The target was the DUF6894 domain-containing protein from Bradyrhizobium.

Target sequence: MPRYHFKLVDSRRVSDYGLHELIDDTIAQIEAIKLARSLRAERPELSGQNYSISVTTEDGIGICVIPLDDI

Starting nanobody (VHH), numbered sequentially along the chain: EVQLVESGGGVVQPGGSLRLSCAASGFAVSDAFMYWYRQAAGIERELIASIQINGSTKYVDSVKGRFTISRDNSENTMYLQMNSLRAEDTGLYYCAAFPLYTPDDELYWGQGTLVTVSS

The two are predicted to dock like this:
Amino acid sequence: MPRYHFKLVDSRRVSDYGLHELIDDTIAQIEAIKLARSLRAERPELSGQNYSISVTTEDGIGICVIPLDDI
Amino acid sequence: EVQLVESGGGVVQPGGSLRLSCAASGFAVSDAFMYWYRQAAGIERELIASIQINGSTKYVDSVKGRFTISRDNSENTMYLQMNSLRAEDTGLYYCAAFPLYTPDDELYWGQGTLVTVSS
């Protein structure tokens, strides 16, 4: 199964959320959406601060960027 | 109730074109991440194209430059324009959607539309 790297990013910071084996890019994107929703609910201080969940392949190819404020 | 209904499949010769439609109900296509998959006989279903809520699109290499995903918010429909069709494009084509504002966090699937490319 392909492996995907999940990160929480803004203009200055990157927080590593690890490397995950997932079926395909669609599932990786859905997991990013779910993580963004979870962070928004549990960490309300992240709202309005331009945070996004960034997903790449293990080799660094961009899959999606999910802004927390759009979720 | 979320529903996706594909249409537009058929038989075409190599080099031909088809436009597939995915009519959505139960959510607005502008509020969903949407995808096209295809499945050839004896092969796992594969992702071929996606469209983001902001309109950004992605394609797998085998269809890039030949296929175009789009949507029409007023018709609540996603499309796949398929040009320069090849025999290897033969298969059952599915649309899929992940709507943001439904309560169940589910990926929804259509029933598929058949595309046959043969001389």

All structures were computed, and every effect on binding should be read as a prediction drawn from them, not a measurement.

## Mutant 1: Phe33→Val

Phe33→Val, in CDR1 of the nanobody, was predicted to be damaging relative to the starting design, which served as the first reference. The phenyl ring had rested against the target's helical residues Gln29 and Ile33 and its strand residue Ile66. The mutant could not be placed on the target with confidence. Valine is also hydrophobic, but was probably too short to span helix and strand.

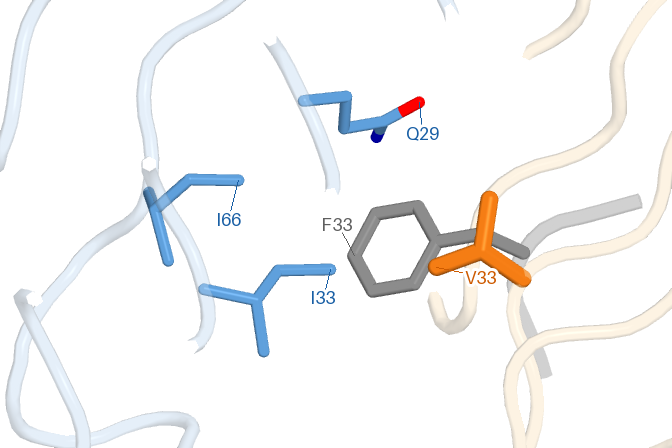
Phe33→Val, with the old side chain in gray, the new one in orange, and target Gln29, Ile33 and Ile66 in blue. In every panel, a dashed line is a polar contact in that particular model; some don't hold up in repeat predictions, and the text doesn't count them.

## Mutant 2: Lys58→Arg

Lys58→Arg, in CDR2, left predicted affinity about the same. Lysine had packed against target Ile63 and hydrogen-bonded to the backbone of Gly62 and Ile63. Arginine kept the packing and the Gly62 bond, and traded the Ile63 bond for a salt bridge to target Asp25. Binder Gln52 meanwhile lost its hydrogen bond to target Gln29. Gains and losses may have cancelled, and the reference was unchanged.

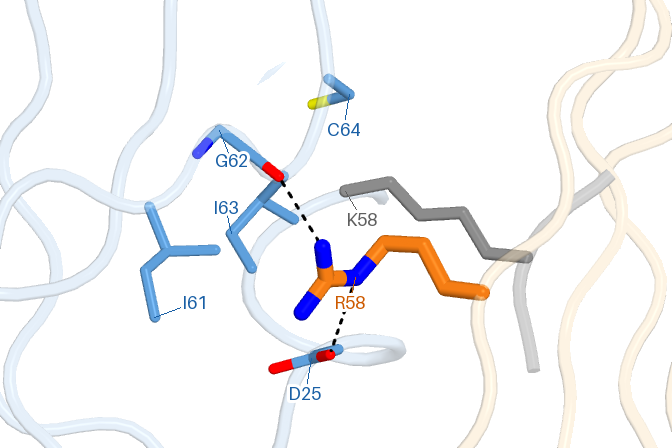
Lys58→Arg beside target Asp25, Gly62 and Ile63.

## Mutant 3: Asp105→Gln

Predicted affinity fell with Asp105→Gln, in CDR3. The aspartate had formed a salt bridge with Arg37 on the target helix, and no reliable binding mode emerged for the neutral amide. The charge pair therefore seemed to matter in the starting design.

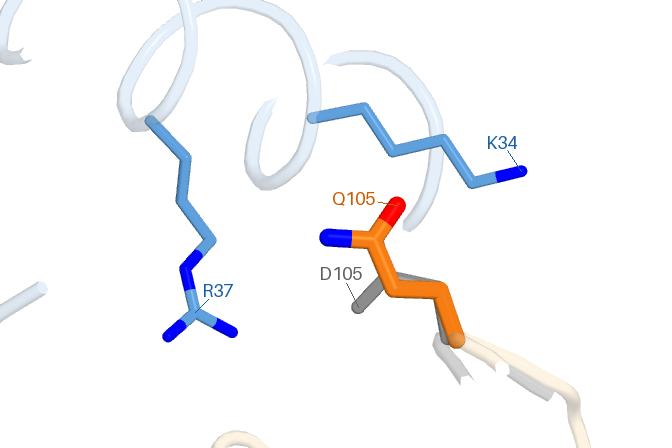
Asp105→Gln near target Lys34 and Arg37.

## Mutant 4: Ala28→Thr/Lys58→Arg/Phe98→Tyr

The combination Ala28→Thr/Lys58→Arg/Phe98→Tyr was predicted to be advantageous and became the reference. Position 28, in CDR1, had no steady target contact before or after. Arg58 again paired with target Asp25, and Tyr98, in CDR3, covered target Ile30 and Ile33 as phenylalanine had. Binder Gln52 exchanged its bond to target Gln29 for one to the Ile63 backbone and packed against Cys64, while binder Leu100 gained contact with target Ile33.

Since Lys58→Arg alone had been neutral, the gain presumably required at least one of the other mutations, but their shares could not be separated.

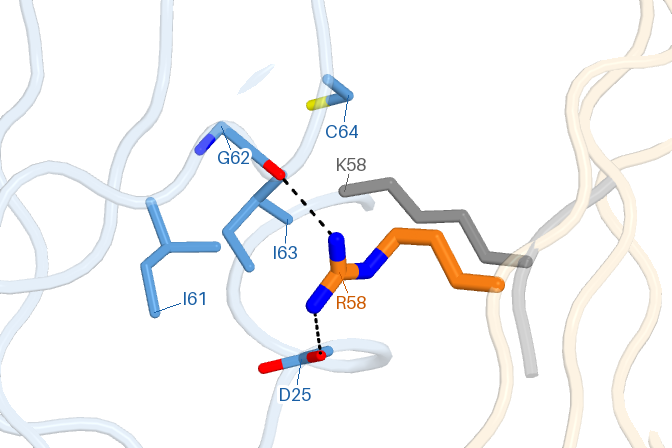
Lys58→Arg in the triple mutant, with target Asp25 and Ile61 through Cys64.

## Mutant 5: Ile53→Ser

With Ile53→Ser, in CDR2, predicted affinity rose sharply. Neither side chain made steady contact with the target, and the changes appeared in CDR3. Binder Tyr101 gained a hydrogen bond to the backbone of target Asp70, Asp105 moved its salt bridge from target Arg37 to Lys34, and Leu100 lost a contact with target Ile71.

A small polar residue may have let the loops settle differently, but the contacts did not explain so large an effect. This mutant became the reference, carrying Ser53 forward with Thr28, Arg58 and Tyr98.

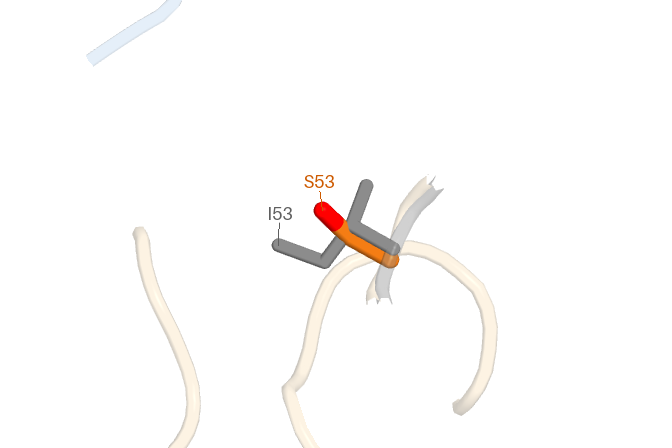
Ile53→Ser, with no target residue close enough to be drawn.

## Mutant 6: Gln52→Met

The CDR2 mutation Gln52→Met was predicted to be damaging. Glutamine had touched target Cys64 and hydrogen-bonded to the Ile63 backbone. Methionine lay against target Gln29 and Cys64, but its side chain had no donor to replace that bond. Packing also thinned elsewhere: binder Phe33 lost target Ile66, and both Tyr98 and Leu100 lost target Ile33. The amide had perhaps helped to seat these hydrophobic residues.

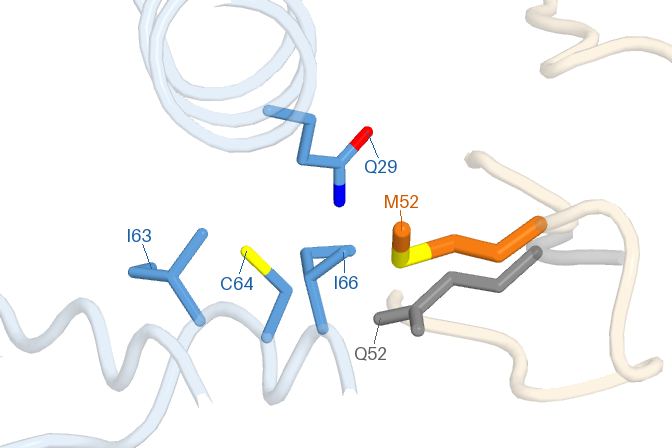
Gln52→Met among target Gln29, Ile63, Cys64 and Ile66.

## Mutant 7: Tyr35→Leu

Predicted affinity fell steeply with Tyr35→Leu, in CDR1. Tyrosine had both packed against target Thr26 and hydrogen-bonded to Gln29 on the same helix. The mutant gave no dependable complex, plausibly because leucine offered neither the ring's reach nor its hydroxyl.

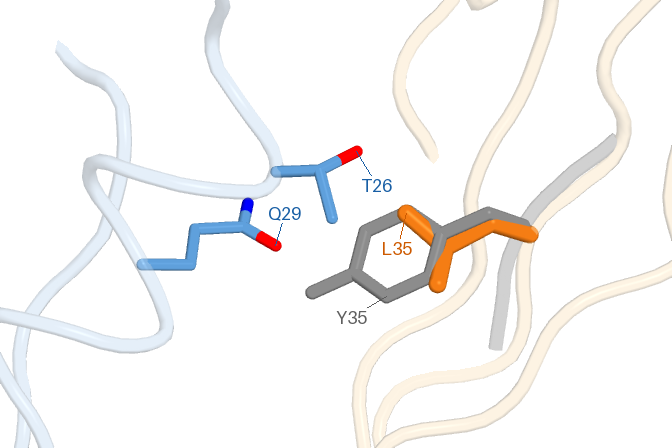
Tyr35→Leu laid onto the reference pose, with target Thr26 and Gln29.

## Mutant 8: Leu107→Asp

Leu107→Asp, in CDR3, was predicted to be severely damaging. Leucine had covered target Thr26 and Ile30, a helical turn apart. The mutant's position on the target was uncertain, but a carboxylate would be expected to pay heavily for shedding water against this largely nonpolar patch.

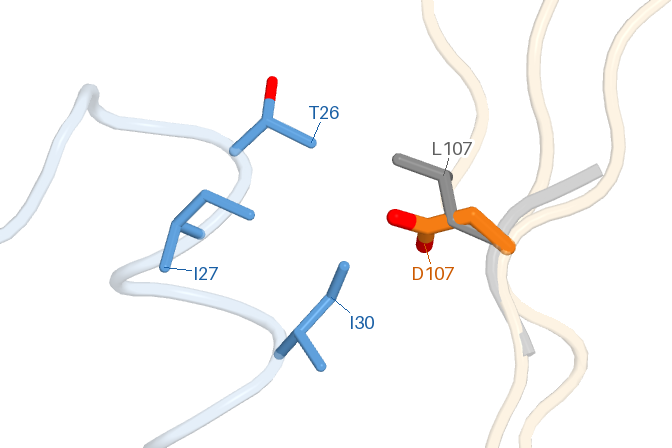
Leu107→Asp facing target Thr26, Ile27 and Ile30.

## Mutant 9: Phe33→Arg/Leu100→Met/Leu107→Thr

A large fall in predicted affinity followed Phe33→Arg/Leu100→Met/Leu107→Thr. In the reference, Phe33 and Leu100 had converged on target Ile33, the Leu100 backbone had bonded to target Arg37, and Leu107 had covered target Thr26 and Ile30. No trustworthy arrangement was found for the mutant. Added charge and polarity probably suited this surface poorly, although no single mutation could be blamed.

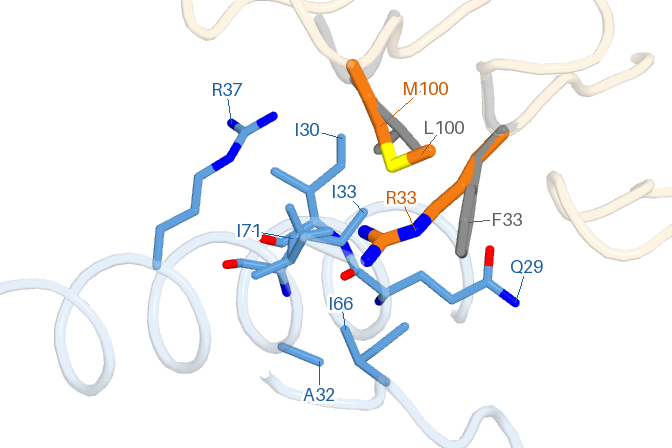
Phe33→Arg and Leu100→Met laid onto the reference pose, near target Gln29, Ile33, Arg37, Ile66 and Ile71.

## Mutant 10: Arg58→Trp

Arg58→Trp was predicted to be strongly damaging. Arginine had linked target Asp25, the Gly62 backbone and Ile63 through charge, hydrogen bonding and packing, respectively. With tryptophan the binding mode was unresolved. The indole could not form the salt bridge and may also have been too bulky and rigid for the site.

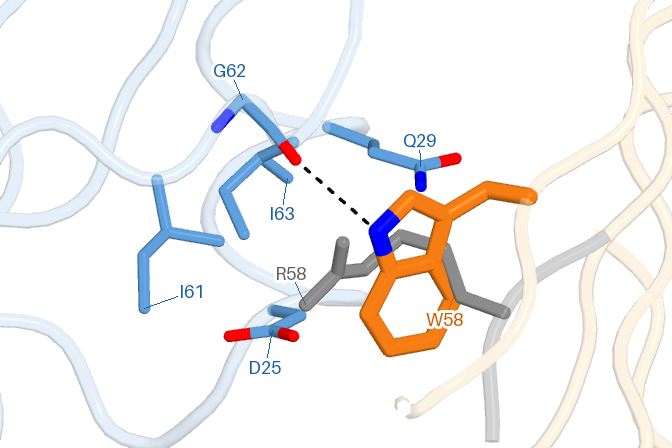
Arg58→Trp with target Asp25, Gln29, Gly62 and Ile63.

## Mutant 11: Tyr35→Phe/Tyr98→Ala/Leu107→Val

For Tyr35→Phe/Tyr98→Ala/Leu107→Val, predicted affinity fell far below that of the reference. Each mutation trimmed a side chain facing the target helix. Position 35 lost the hydroxyl that had bonded to target Gln29, and position 107 was shortened opposite target Thr26 and Ile30. Position 98 lost a phenol that, in the reference, covered target Ile30 and Ile33 and hydrogen-bonded to Arg37. The losses may have added up, but the modelled complex was too uncertain to show how.

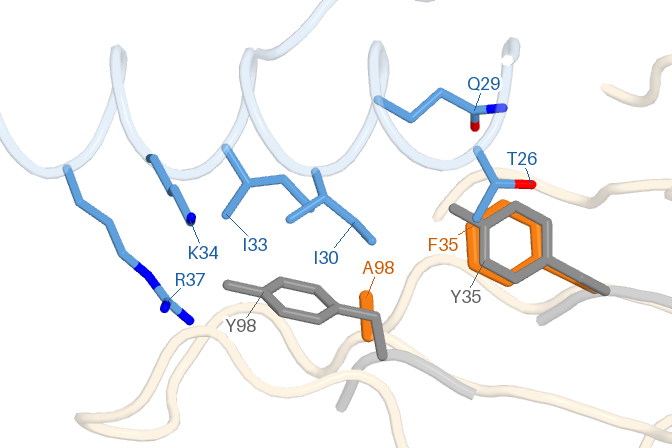
Tyr98→Ala and Tyr35→Phe along target Thr26, Gln29, Ile30, Ile33 and Arg37.

## Mutant 12: Arg58→Tyr/Tyr98→Trp/Tyr101→Arg

Together, Arg58→Tyr/Tyr98→Trp/Tyr101→Arg were predicted to be highly damaging. They removed the charge paired with target Asp25, enlarged the ring over target Ile30 and Ile33, and replaced the residue bonded to the backbone of target Asp70. The mutant could not be positioned reliably, and the cost of each change remained unknown.

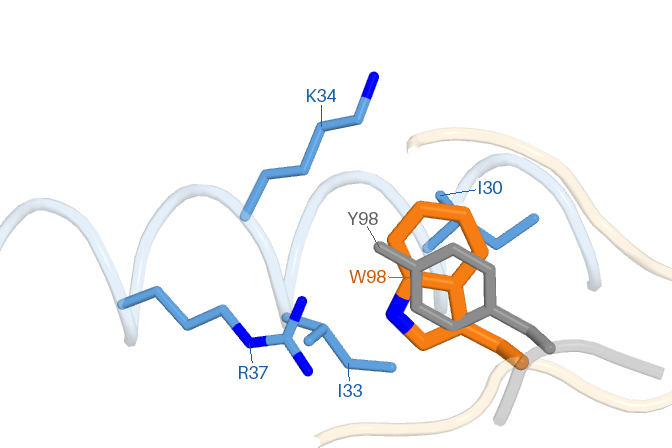
Tyr98→Trp in the triple mutant, with target Ile30, Ile33, Lys34 and Arg37.

## Mutant 13: Tyr98→Trp

With Tyr98→Trp alone, predicted affinity fell. Tryptophan kept contact with target Ile30 and reached Lys34, but gave up the packing against Ile33 and the hydrogen bond to Arg37. The smaller ring apparently fitted this stretch of helix better. The fall was milder than in the preceding mutant, suggesting that the change at binder position 58, 101 or both had added to the damage there.

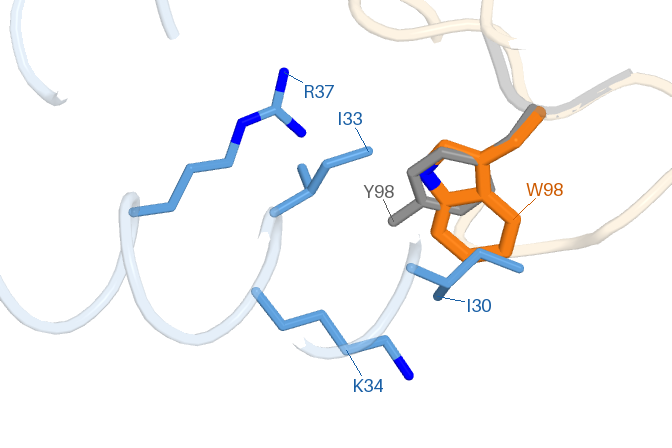
Tyr98→Trp alone, with target Ile30, Ile33, Lys34 and Arg37.

## Mutant 14: Asp105→Gln

Asp105→Gln, now made in the reference carrying Ser53, was predicted to be tolerated, with no clear gain, and was not carried forward. The salt bridge to target Lys34 gave way to a hydrogen bond to target Arg37, which may have compensated. The same mutation had lowered predicted affinity in the starting design, so the need for a charge here appeared to depend on the rest of the binder.

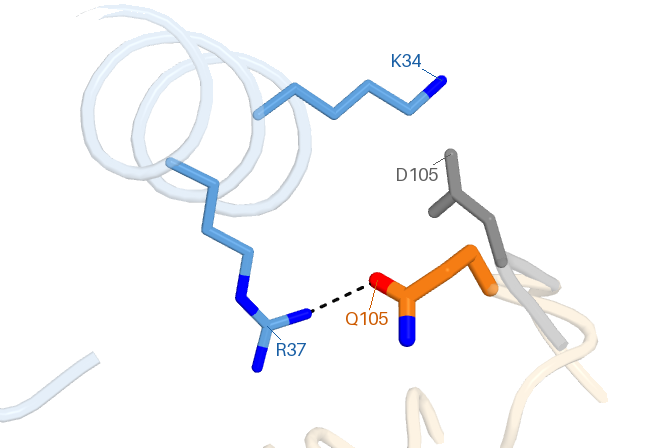
Asp105→Gln beside target Lys34 and Arg37.

## Mutant 15: Phe33→His/Gln52→Leu/Arg58→Glu

Predicted affinity fell sharply with Phe33→His/Gln52→Leu/Arg58→Glu. Histidine put a more polar ring where phenylalanine had met target Ile33 and Ile66, and leucine lacked the amide that had bonded to the backbone of target Ile63. Glutamate reversed the charge facing target Asp25. Any of these could have contributed, and no well-defined complex was obtained.

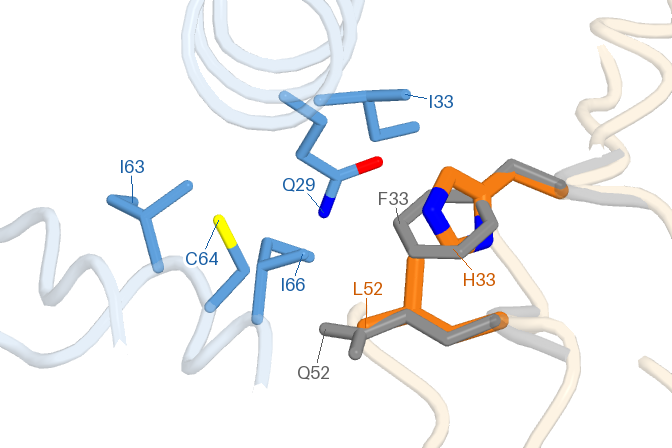
Phe33→His and Gln52→Leu laid onto the reference pose, with target Gln29, Ile33, Ile63, Cys64 and Ile66.

## Mutant 16: Tyr35→Glu

Tyr35→Glu was predicted to be very damaging, and the nanobody's placement became uncertain. Glutamate could in principle accept a hydrogen bond from target Gln29, but had no ring to lay against Thr26. Its charge may also have been unwelcome near target Asp24 and Asp25. As with leucine, supplying only part of tyrosine's chemistry seemed insufficient.

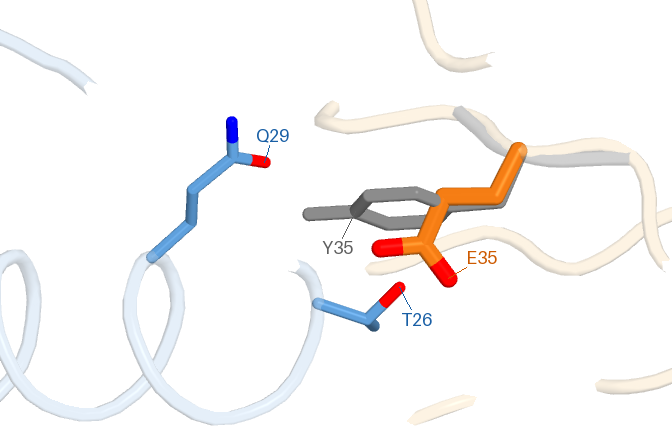
Tyr35→Glu laid onto the reference pose, beside target Thr26 and Gln29.

## Mutant 17: Tyr35→Phe/Arg58→Thr/Tyr101→Met

Tyr35→Phe/Arg58→Thr/Tyr101→Met brought a steep fall in predicted affinity. Phe35 still lay against target Thr26 but made no bond to Gln29. Thr58 only grazed target Gln29 and Ile63, without arginine's links to Asp25 and Gly62. Met101 found no steady contact to replace the bond to target Asp70.

Elsewhere in the binder, Leu47 shifted from target Asp24 to Thr26, Ser50 gained a hydrogen bond to target Gln29, and Gln52 lost its bond to the backbone of target Ile63. The net loss of polar contacts was a likely cause, though it could not be apportioned among the mutations.

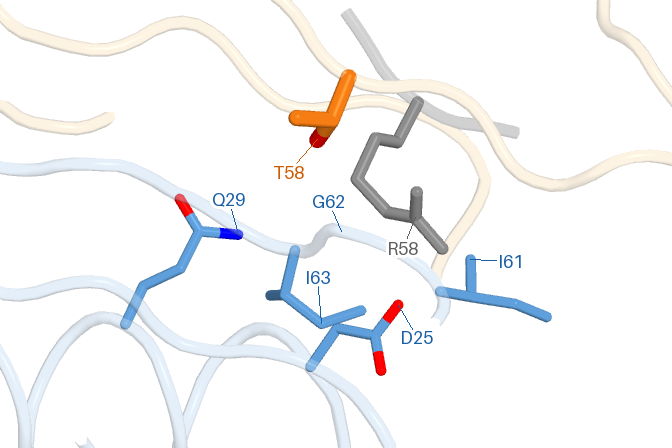
Arg58→Thr with target Asp25, Gln29, Gly62 and Ile63.

## Mutant 18: Phe33→Leu/Tyr35→Thr/Gln52→Val

Phe33→Leu/Tyr35→Thr/Gln52→Val was predicted to be severely damaging. Both aromatic rings around target Gln29 were removed, along with the amide that had reached the backbone of target Ile63. Modelling produced no convincing complex. The smaller side chains, taken together, probably could not fill the space against the target's helix and strand.

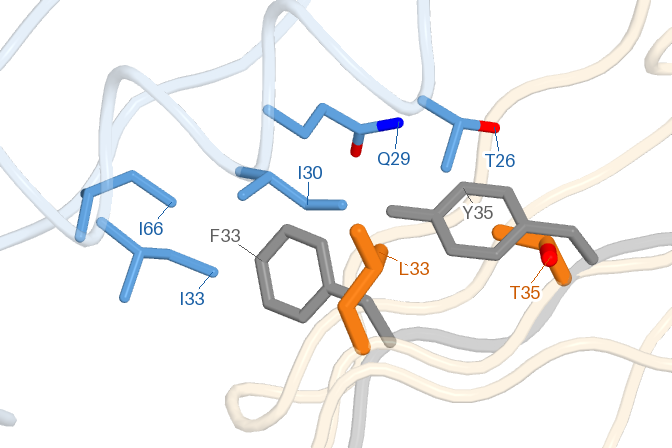
Phe33→Leu and Tyr35→Thr with target Thr26, Gln29, Ile30, Ile33 and Ile66.

## The final design and what the predictions favored

The best design was mutant 5, which carried Ala28→Thr/Ile53→Ser/Lys58→Arg/Phe98→Tyr. Its interface was modelled with confidence, and its predicted affinity was far above that of the starting nanobody.

Final sequence: EVQLVESGGGVVQPGGSLRLSCAASGFTVSDAFMYWYRQAAGIERELIASIQSNGSTRYVDSVKGRFTISRDNSENTMYLQMNSLRAEDTGLYYCAAYPLYTPDDELYWGQGTLVTVSS

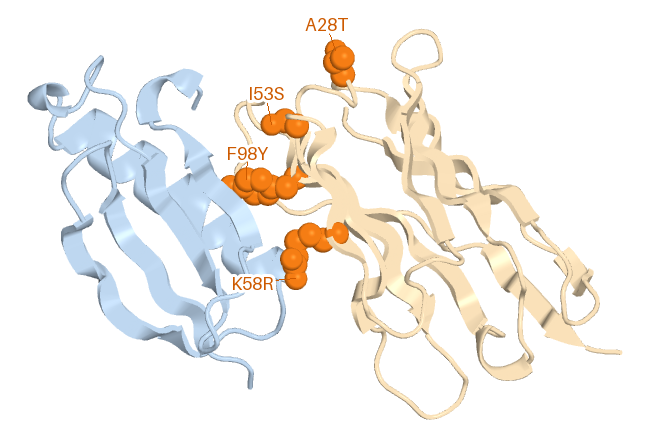
The final complex, with the target in pale blue, the binder in pale orange and the side chains that differ from the start as orange spheres.

The predictions favored a binder that covered the target's Thr26, Ile30, Ile33 and Ile66 with aromatic and aliphatic side chains: phenylalanine at 33, tyrosine at 35 and 98, and leucine at 100 and 107. The two tyrosines also hydrogen-bonded to target Gln29 and Arg37, respectively.

Around this core, they favored a long cationic side chain at binder position 58, near target Asp25 and Gly62, and an amide at 52 for the backbone of target Ile63. Binder position 105 accepted aspartate or glutamine in the final background. Tyr101 reached target Asp70, and framework Tyr37 and Leu47 met target Asp24 through Thr26, although none of these binder residues was tested alone. Serine was strongly preferred to isoleucine at binder position 53, despite making no steady contact.

The predictions argued against shrinking the binder's rings at 33 and 35, placing acids at 35 or 107, replacing the amide at 52 with a nonpolar group, and introducing tryptophan at 58 or 98.